# Mutating a minibinder against an anti-sigma factor antagonist

The target is an anti-sigma factor antagonist from Planosporangium. Its binding site combines a largely nonpolar helical surface with loops bearing charged and aromatic side chains.

Target sequence: MLVASKLPQADTFSLNVSRDSDGVVRLTVSGELDIYAAPRLREAIQGALAEPGTSDLTVDFANVDYIDCTGVSALITGRRLARERGTRFGVVNPHGQVLRVFTVLRLDHVLLSDLQHCA

Starting 90-residue minibinder: SNAEKVIKKIREYIAKGDFAGAMIILFLEGVDDIRNSGDPEKVIEEYKRMSDKFIELIRKKVSPEDAEFLREQLRRFAQKLEEMVAKKKN

This is the structural model for those sequences.
């Protein structure tokens, strides 16, 4: 492993895209969904929805420890775009602060209800 | 007066139960202002003032525990903005 810690970086965000032959796309996100990370999530969602044959788009939050309103905005916008295309959209495995944000903002019924694929 | 426009939007969103929308408006107005401002510390002060108003309004709609949780989230965002401004000065 290269020693990247010589120059401290605040950005611990990472994102991985997987797609199966049935058009099911999974975006596995890690770290914090904040003002720096939200544009990357928006771009990944838009890219997945632009691919022909995408039937399902799942954003996996198992490794996401923090979300702010810019991250929430990216998810809400992504859901609207998916619904316009007829693509199923949902968030799975929210926990801790993220789950609390969803619950308090009354987003659990909006973001989690479409898939019901909790770990 | 810009703050008054934002607070009016926040009140409308909270009144219809769209808490996420109200919070998003608060963040979006703050972020754009910082990117384009010659006085980013003033923008952070405005964000903090609007955040206090947001909490005042939403306290009527949610439990005290949920209001305090949201207050802490808004505080963390303000801290992130302050760190961004401090980094630019270095």
């Amino acid at each position: 492993m290269l020693v990247a810690s010589k120059l401290p970086q605040a950005d611990t965000f990472s994102l991985n895209v997987s797609r199966d032959s049935d058009g099911v796309v999974r975006l596995t996100v890690s770290g914090e969904l904040d003002i720096y990370a939200a544009p990357r999530l928006r771009e990944a969602i838009q890219g997945a929805l632009a691919e022909p044959g995408t039937s399902d788009l799942t954003v996996d939050f198992a490794n996401v420890d923090y979300i702010d309103c810019t991250g929430v905005s990216a998810l809400i916008t992504g859901r609207r775009l998916a619904r316009e295309r007829g693509t199923r959209f949902g968030v799975v495995n929210p926990h801790g602060q993220v789950l609390r944000v969803f619950t308090v903002l009354r987003l659990d019924h909006v973001l989690l209800s479409d898939l019901q694929h909790c770990a | 007066s810009n703050a008054e426009k934002v607070i009016k939007k926040i009140r409308e969103y909270i009144a219809k139960g769209d808490f996420a929308g109200a919070m998003i408006i608060l963040f979006l107005e703050g972020v754009d202002d910082i990117r384009n401002s010659g006085d980013p510390e003033k923008v952070i002060e405005e964000y903090k003032r609007m955040s206090d108003k947001f909490i005042e309004l939403i306290r009527k709609k949610v439990s005290p525990e949920d209001a305090e949780f949201l207050r802490e989230q808004l505080r963390r965002f303000a801290q992130k903005l302050e760190e961004m401004v401090a980094k630019k000065k270095n």

Every structure and outcome here is computed, and none comes from a measurement. Each mutant is made from the running best, initially the starting design, and compared with it.

## F69Y

Binder F69, in helix 4, rests against target Q97, R100 and V101. What does adding a hydroxyl do?

Prediction: The mutant ranks far worse. Tyrosine keeps only the R100 contact, suggesting that its polar tip fits poorly here.

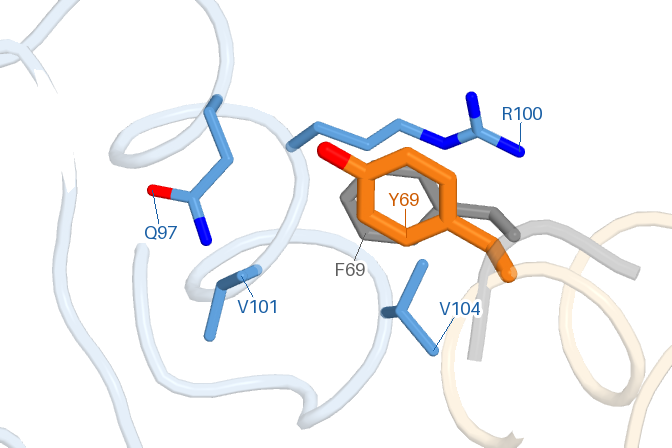
F69Y beside target Q97, R100, V101 and V104, with the old side chain gray, the new one orange and target residues blue. In every panel, a dashed line is a polar contact in that particular model; the text counts only contacts that most of the models share.

## F19L

Binder F19, in helix 2, lies against target L105 and R106. How does leucine compare?

Prediction: It ranks about the same and is not kept. Leucine retains R106 but loses L105, so the ring seems dispensable.

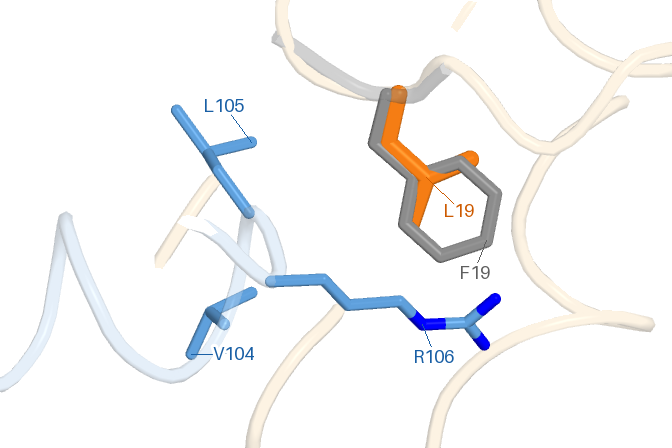
F19L near target V104, L105 and R106.

## A20D, I24L and V31F

In binder helix 2, A20 meets target L107, I24 meets target S73 and I76, and V31 has no lasting contact. What if all three change?

Prediction: The combination is predicted to weaken binding greatly. The binder shifts: D20 grazes target R106, L24 disengages, and F31 meets target C69, which binder M23 leaves. Binder F27 gains target V72 and L105. A charge beside nonpolar residues may be costly, but no mutation is isolated.

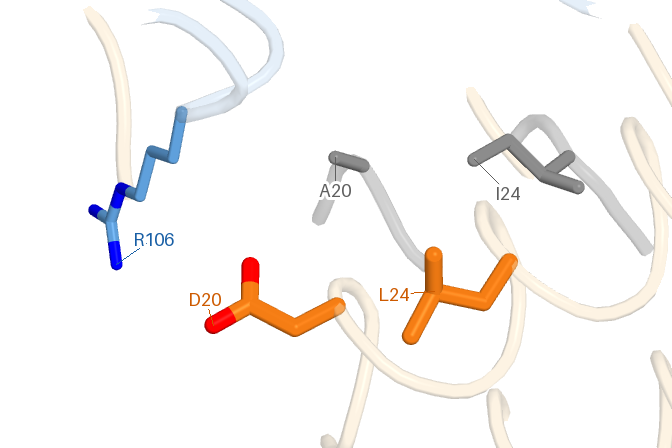
I24L and A20D with target R106, the old binder superimposed on the new pose.

## F69R

Binder F69 sets a nonpolar ring against target Q97, R100 and V101. What happens with arginine?

Prediction: The mutant underperforms severely in silico, and the binder cannot be placed reliably. Losing the ring and bringing positive charge near R100 are plausible causes.

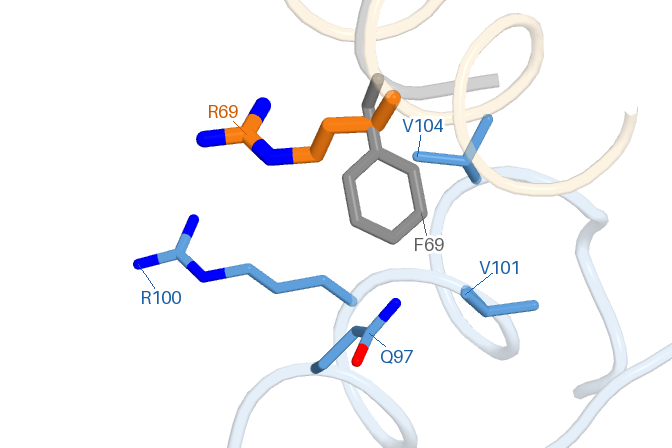
F69R with target Q97, R100, V101 and V104.

## L70V

Binder L70, in helix 4, nestles against target V104 and L105. What does the shorter valine do?

Prediction: This mutant is predicted to bind more weakly. Valine only brushes V104, so nonpolar character without reach seems insufficient.

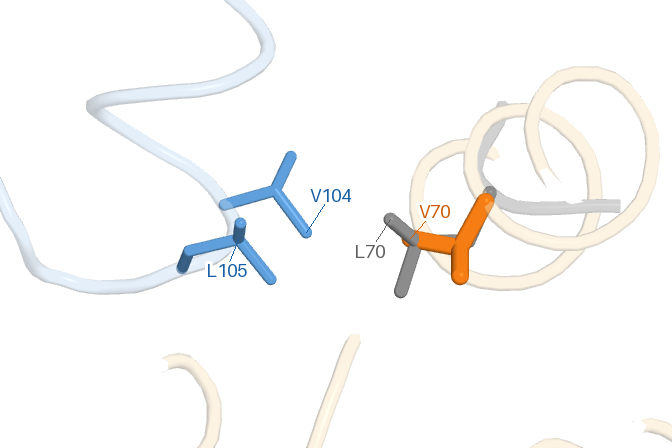
L70V opposite target V104 and L105.

## F27Q, V62M and K80R

Binder F27, in helix 2, touches target C69, loop residue V62 has no stable contact, and K80, in helix 4, forms a salt bridge with target D34. How do these mutations fare together?

Prediction: The mutant ranks better and becomes the running best. Q27 stays against C69 and hydrogen-bonds to its backbone, M62 reaches target V104, and R80 pairs with target E32 as well as D34. Binder L28 also gains target T70. Both polar and nonpolar additions could help, but the credit cannot be divided.

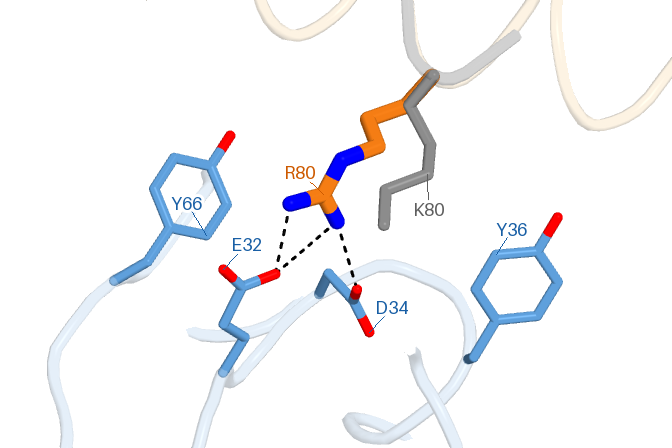
K80R among target E32, D34, Y36 and Y66.

## A20I, E65W and K87A

Binder A20 now touches target L105 and L107. In helix 4, E65 makes a backbone hydrogen bond with target R100, and K87 skims target Y36. What follows from replacing all three?

Prediction: The mutant underperforms in silico. I20 adds target V72 and W65 keeps the hydrogen bond, while A87 leaves Y36 and binder F19 loses L105. Crowding around I20 is possible, though any of the mutations could be responsible.

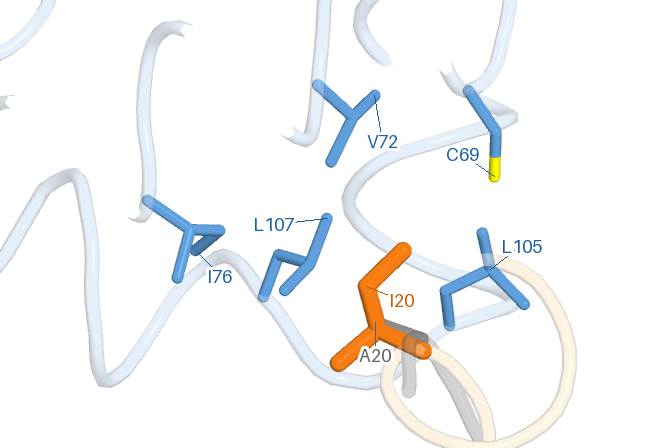
A20I with target C69, V72, I76, L105 and L107.

## A20V

Binder A20 offers a methyl group to target L105 and L107. What does valine change?

Prediction: The ranking is essentially unchanged, and alanine stays. Valine touches the same residues, so a little extra bulk appears tolerated but unrewarded.

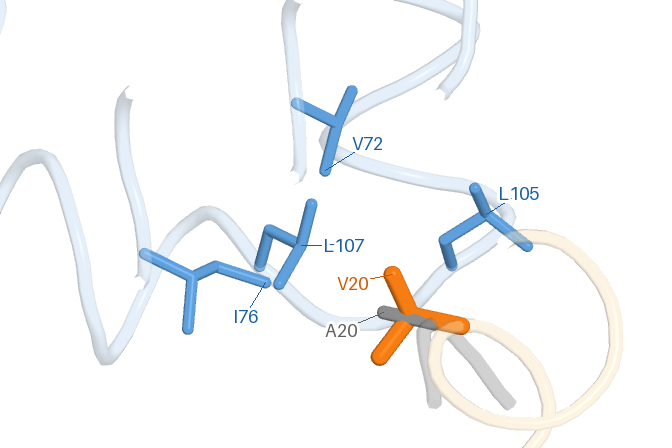
A20V near target V72, I76, L105 and L107.

## L70N

Binder L70 covers target V104 and L105. How does asparagine, similar in size but polar, compare?

Prediction: The mutation is predicted to weaken binding. N70 makes only glancing contact with both, and binder M62 loses V104. Together with L70V, this suggests that the position needs both reach and nonpolar character.

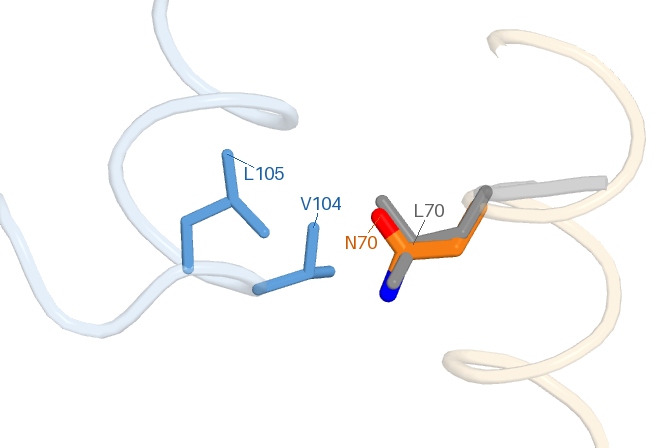
L70N opposite target V104 and L105.

## D66G

Binder D66, in helix 4, forms a salt bridge with target R100 and leans on target V104. What if its side chain is removed?

Prediction: The mutant ranks worse. Glycine loses the bridge and scarcely reaches V104, while binder L28 loses target T70. Lost contacts or glycine's tendency to loosen helices could explain this.

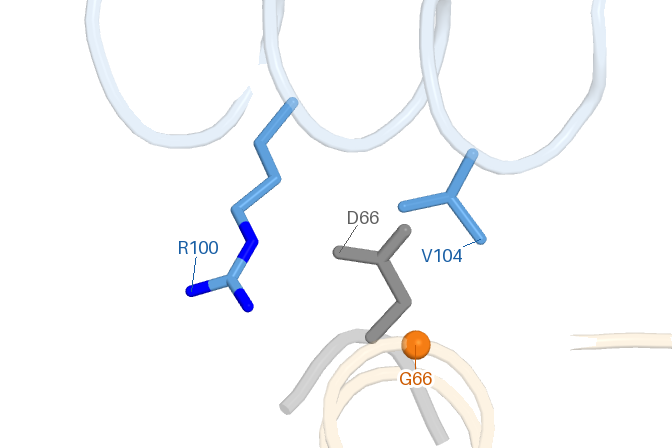
D66G beside target R100 and V104.

## L28V

Binder L28, in helix 2, sits against target T70. What is the effect of shortening it to valine?

Prediction: The mutant outperforms the running best in silico and replaces it. V28 still touches T70, so the contacts do not explain the gain. A compact side chain may simply fit more easily.

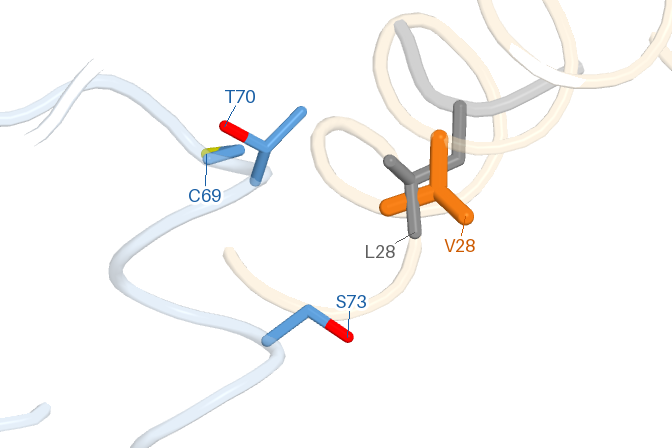
L28V with target C69, T70 and S73.

## F77L

Binder F77, in helix 4, contacts target I35, D68 and T70. How does leucine fare here?

Prediction: The mutant is predicted to bind far more weakly. L77 only grazes target Y66 and D68, while binder A20 loses target L105 and binder I24 loses target C69. The broad ring probably helps seat the wider interface.

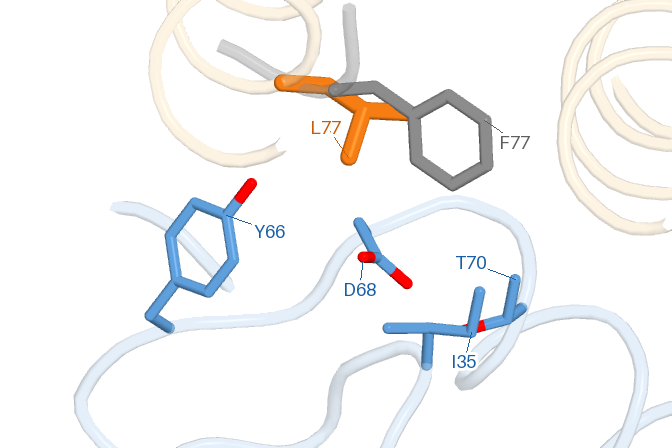
F77L among target I35, Y66, D68 and T70.

## K87R

Binder K87 lightly touches target Y36. What does arginine's broader charged group do?

Prediction: It ranks about level and is not kept. R87 lies against Y36 and hydrogen-bonds to it, and binder M84 gains target I35. Contacts at this edge may add little because water competes for them.

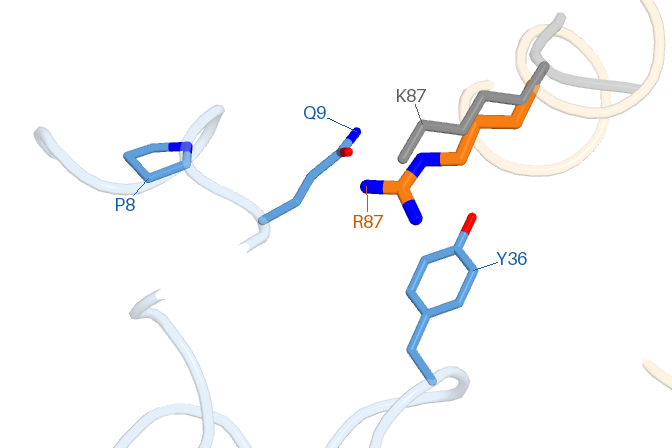
K87R near target P8, Q9 and Y36.

## G17S, E65Q and N90D

Binder G17, in a loop, skims target R106, E65 now just brushes target R100, and the terminal N90 has no persistent contact. What do these polar replacements do?

Prediction: The ranking hardly moves, and none is carried forward. Their contacts remain slight or absent, consistent with peripheral positions.

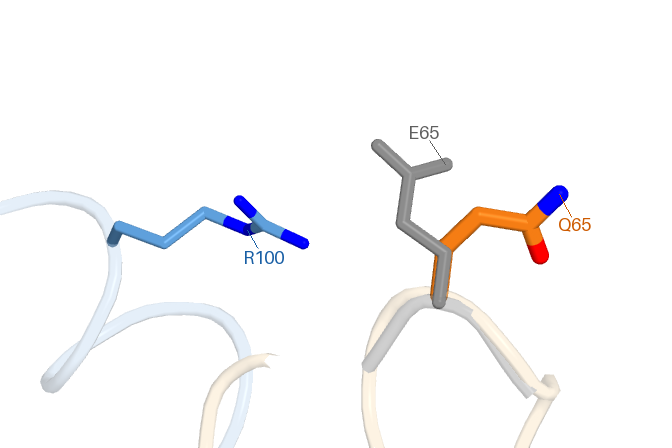
E65Q beside target R100.

## G17E

Binder G17 sits just within reach of the positively charged target R106. What happens with glutamate?

Prediction: Predicted binding is about the same, so glycine stays. E17 forms a salt bridge with R106, and binder M84 gains target I35. The cost of ordering and dehydrating the charged side chains may cancel their attraction.

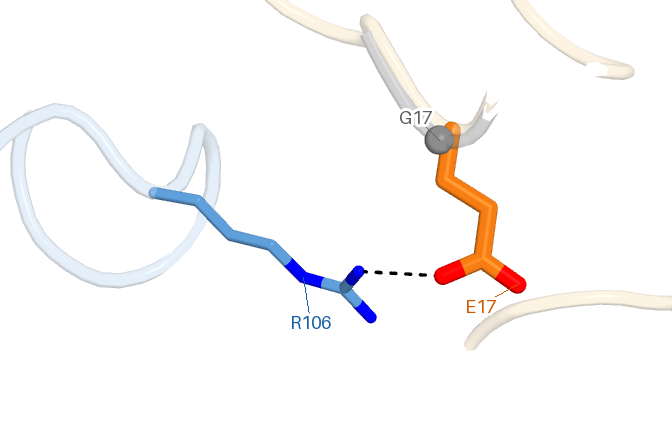
G17E beside target R106.

## D66F

Binder D66 pairs with target R100 and touches target V104. How does an uncharged ring compare?

Prediction: The mutant performs comparably in silico and is not adopted. F66 loses the salt bridge but stays against V104. Set beside D66G, this suggests that packing or helix support matters more here than charge.

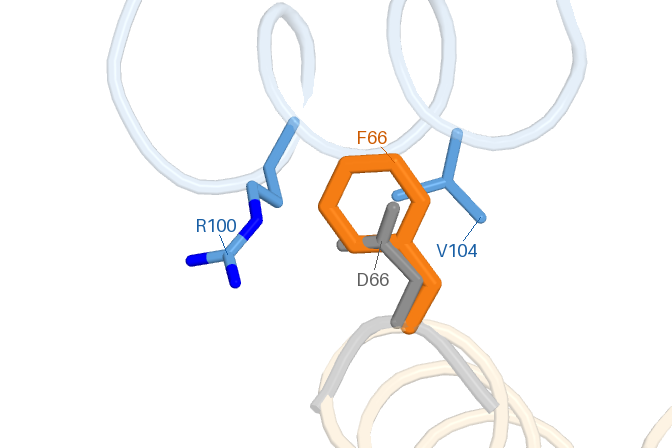
D66F with target R100 and V104.

## F19L on the current running best

Binder F19 now rests only on target R106. What does leucine do in this setting?

Prediction: It again ranks about the same, and phenylalanine stays. L19 brushes target V104 and L105, and binder A20 loses L105. The exact contacts at position 19 seem to matter little.

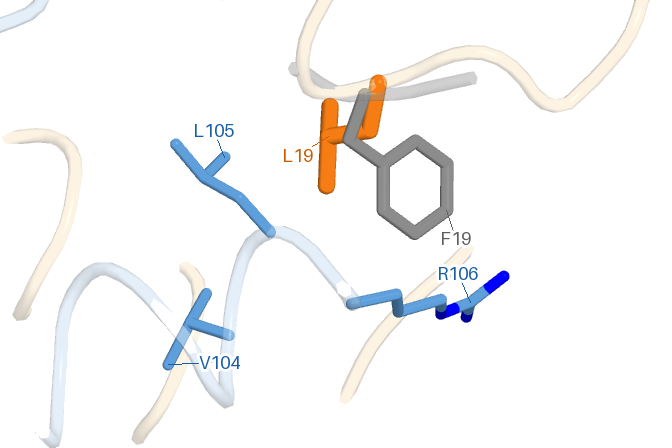
F19L beside target V104, L105 and R106.

## E83D

Binder E83, in helix 4, makes marginal contact with target Y36. What does a shorter acid do?

Prediction: There is no clear change in rank, and the mutation is not kept. D83 loses Y36, a contact that probably contributes little, while binder M84 gains target I35.

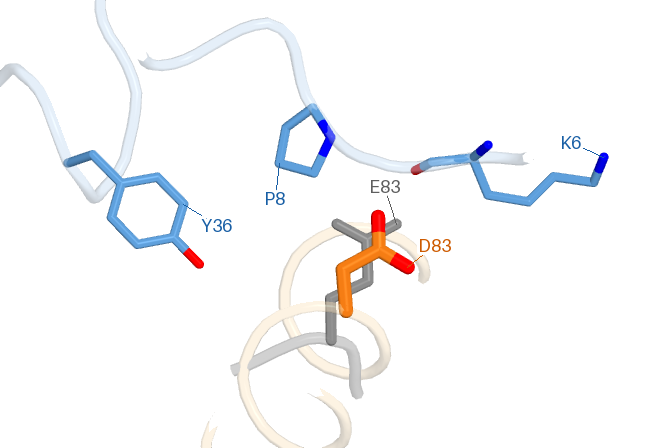
E83D near target K6, P8 and Y36.

## The final design: F27Q, L28V, V62M and K80R

The overall best carries these four mutations. It ranks better than the starting design, and its interface is predicted with confidence.

Final sequence: SNAEKVIKKIREYIAKGDFAGAMIILQVEGVDDIRNSGDPEKVIEEYKRMSDKFIELIRKKMSPEDAEFLREQLRRFAQRLEEMVAKKKN

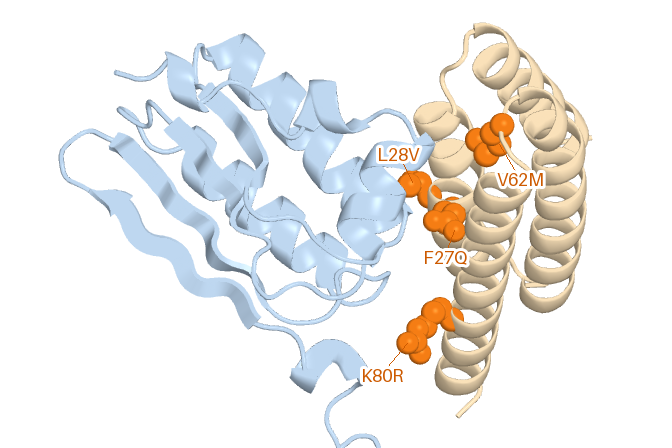
The final complex, with the target pale blue, the binder pale orange and side chains that differ from the start as orange spheres.

## What this target wants from a binder

The predictions favor a nonpolar core on binder helix 4: phenylalanine at 69 against target Q97, R100 and V101, leucine at 70 against V104 and L105, and phenylalanine at 77 against I35, D68 and T70. Binder position 66 appears to need a side chain that reaches target V104, whether aspartate or phenylalanine. On helix 2, valine is preferred to leucine at 28, opposite target T70.

Around this core, the predictions favor binder Q27, M62 and R80 as a set. In the final model they supply a hydrogen bond to the backbone of target C69, nonpolar contact with V104 and a salt bridge with E32, respectively.

The predictions disfavor a hydroxyl or positive charge at binder position 69, a shorter or polar residue at 70, leucine at 77 and glycine at 66. Extra polar contacts from positions 17 and 87 bring no predicted gain, so preserving the fit of the core comes first.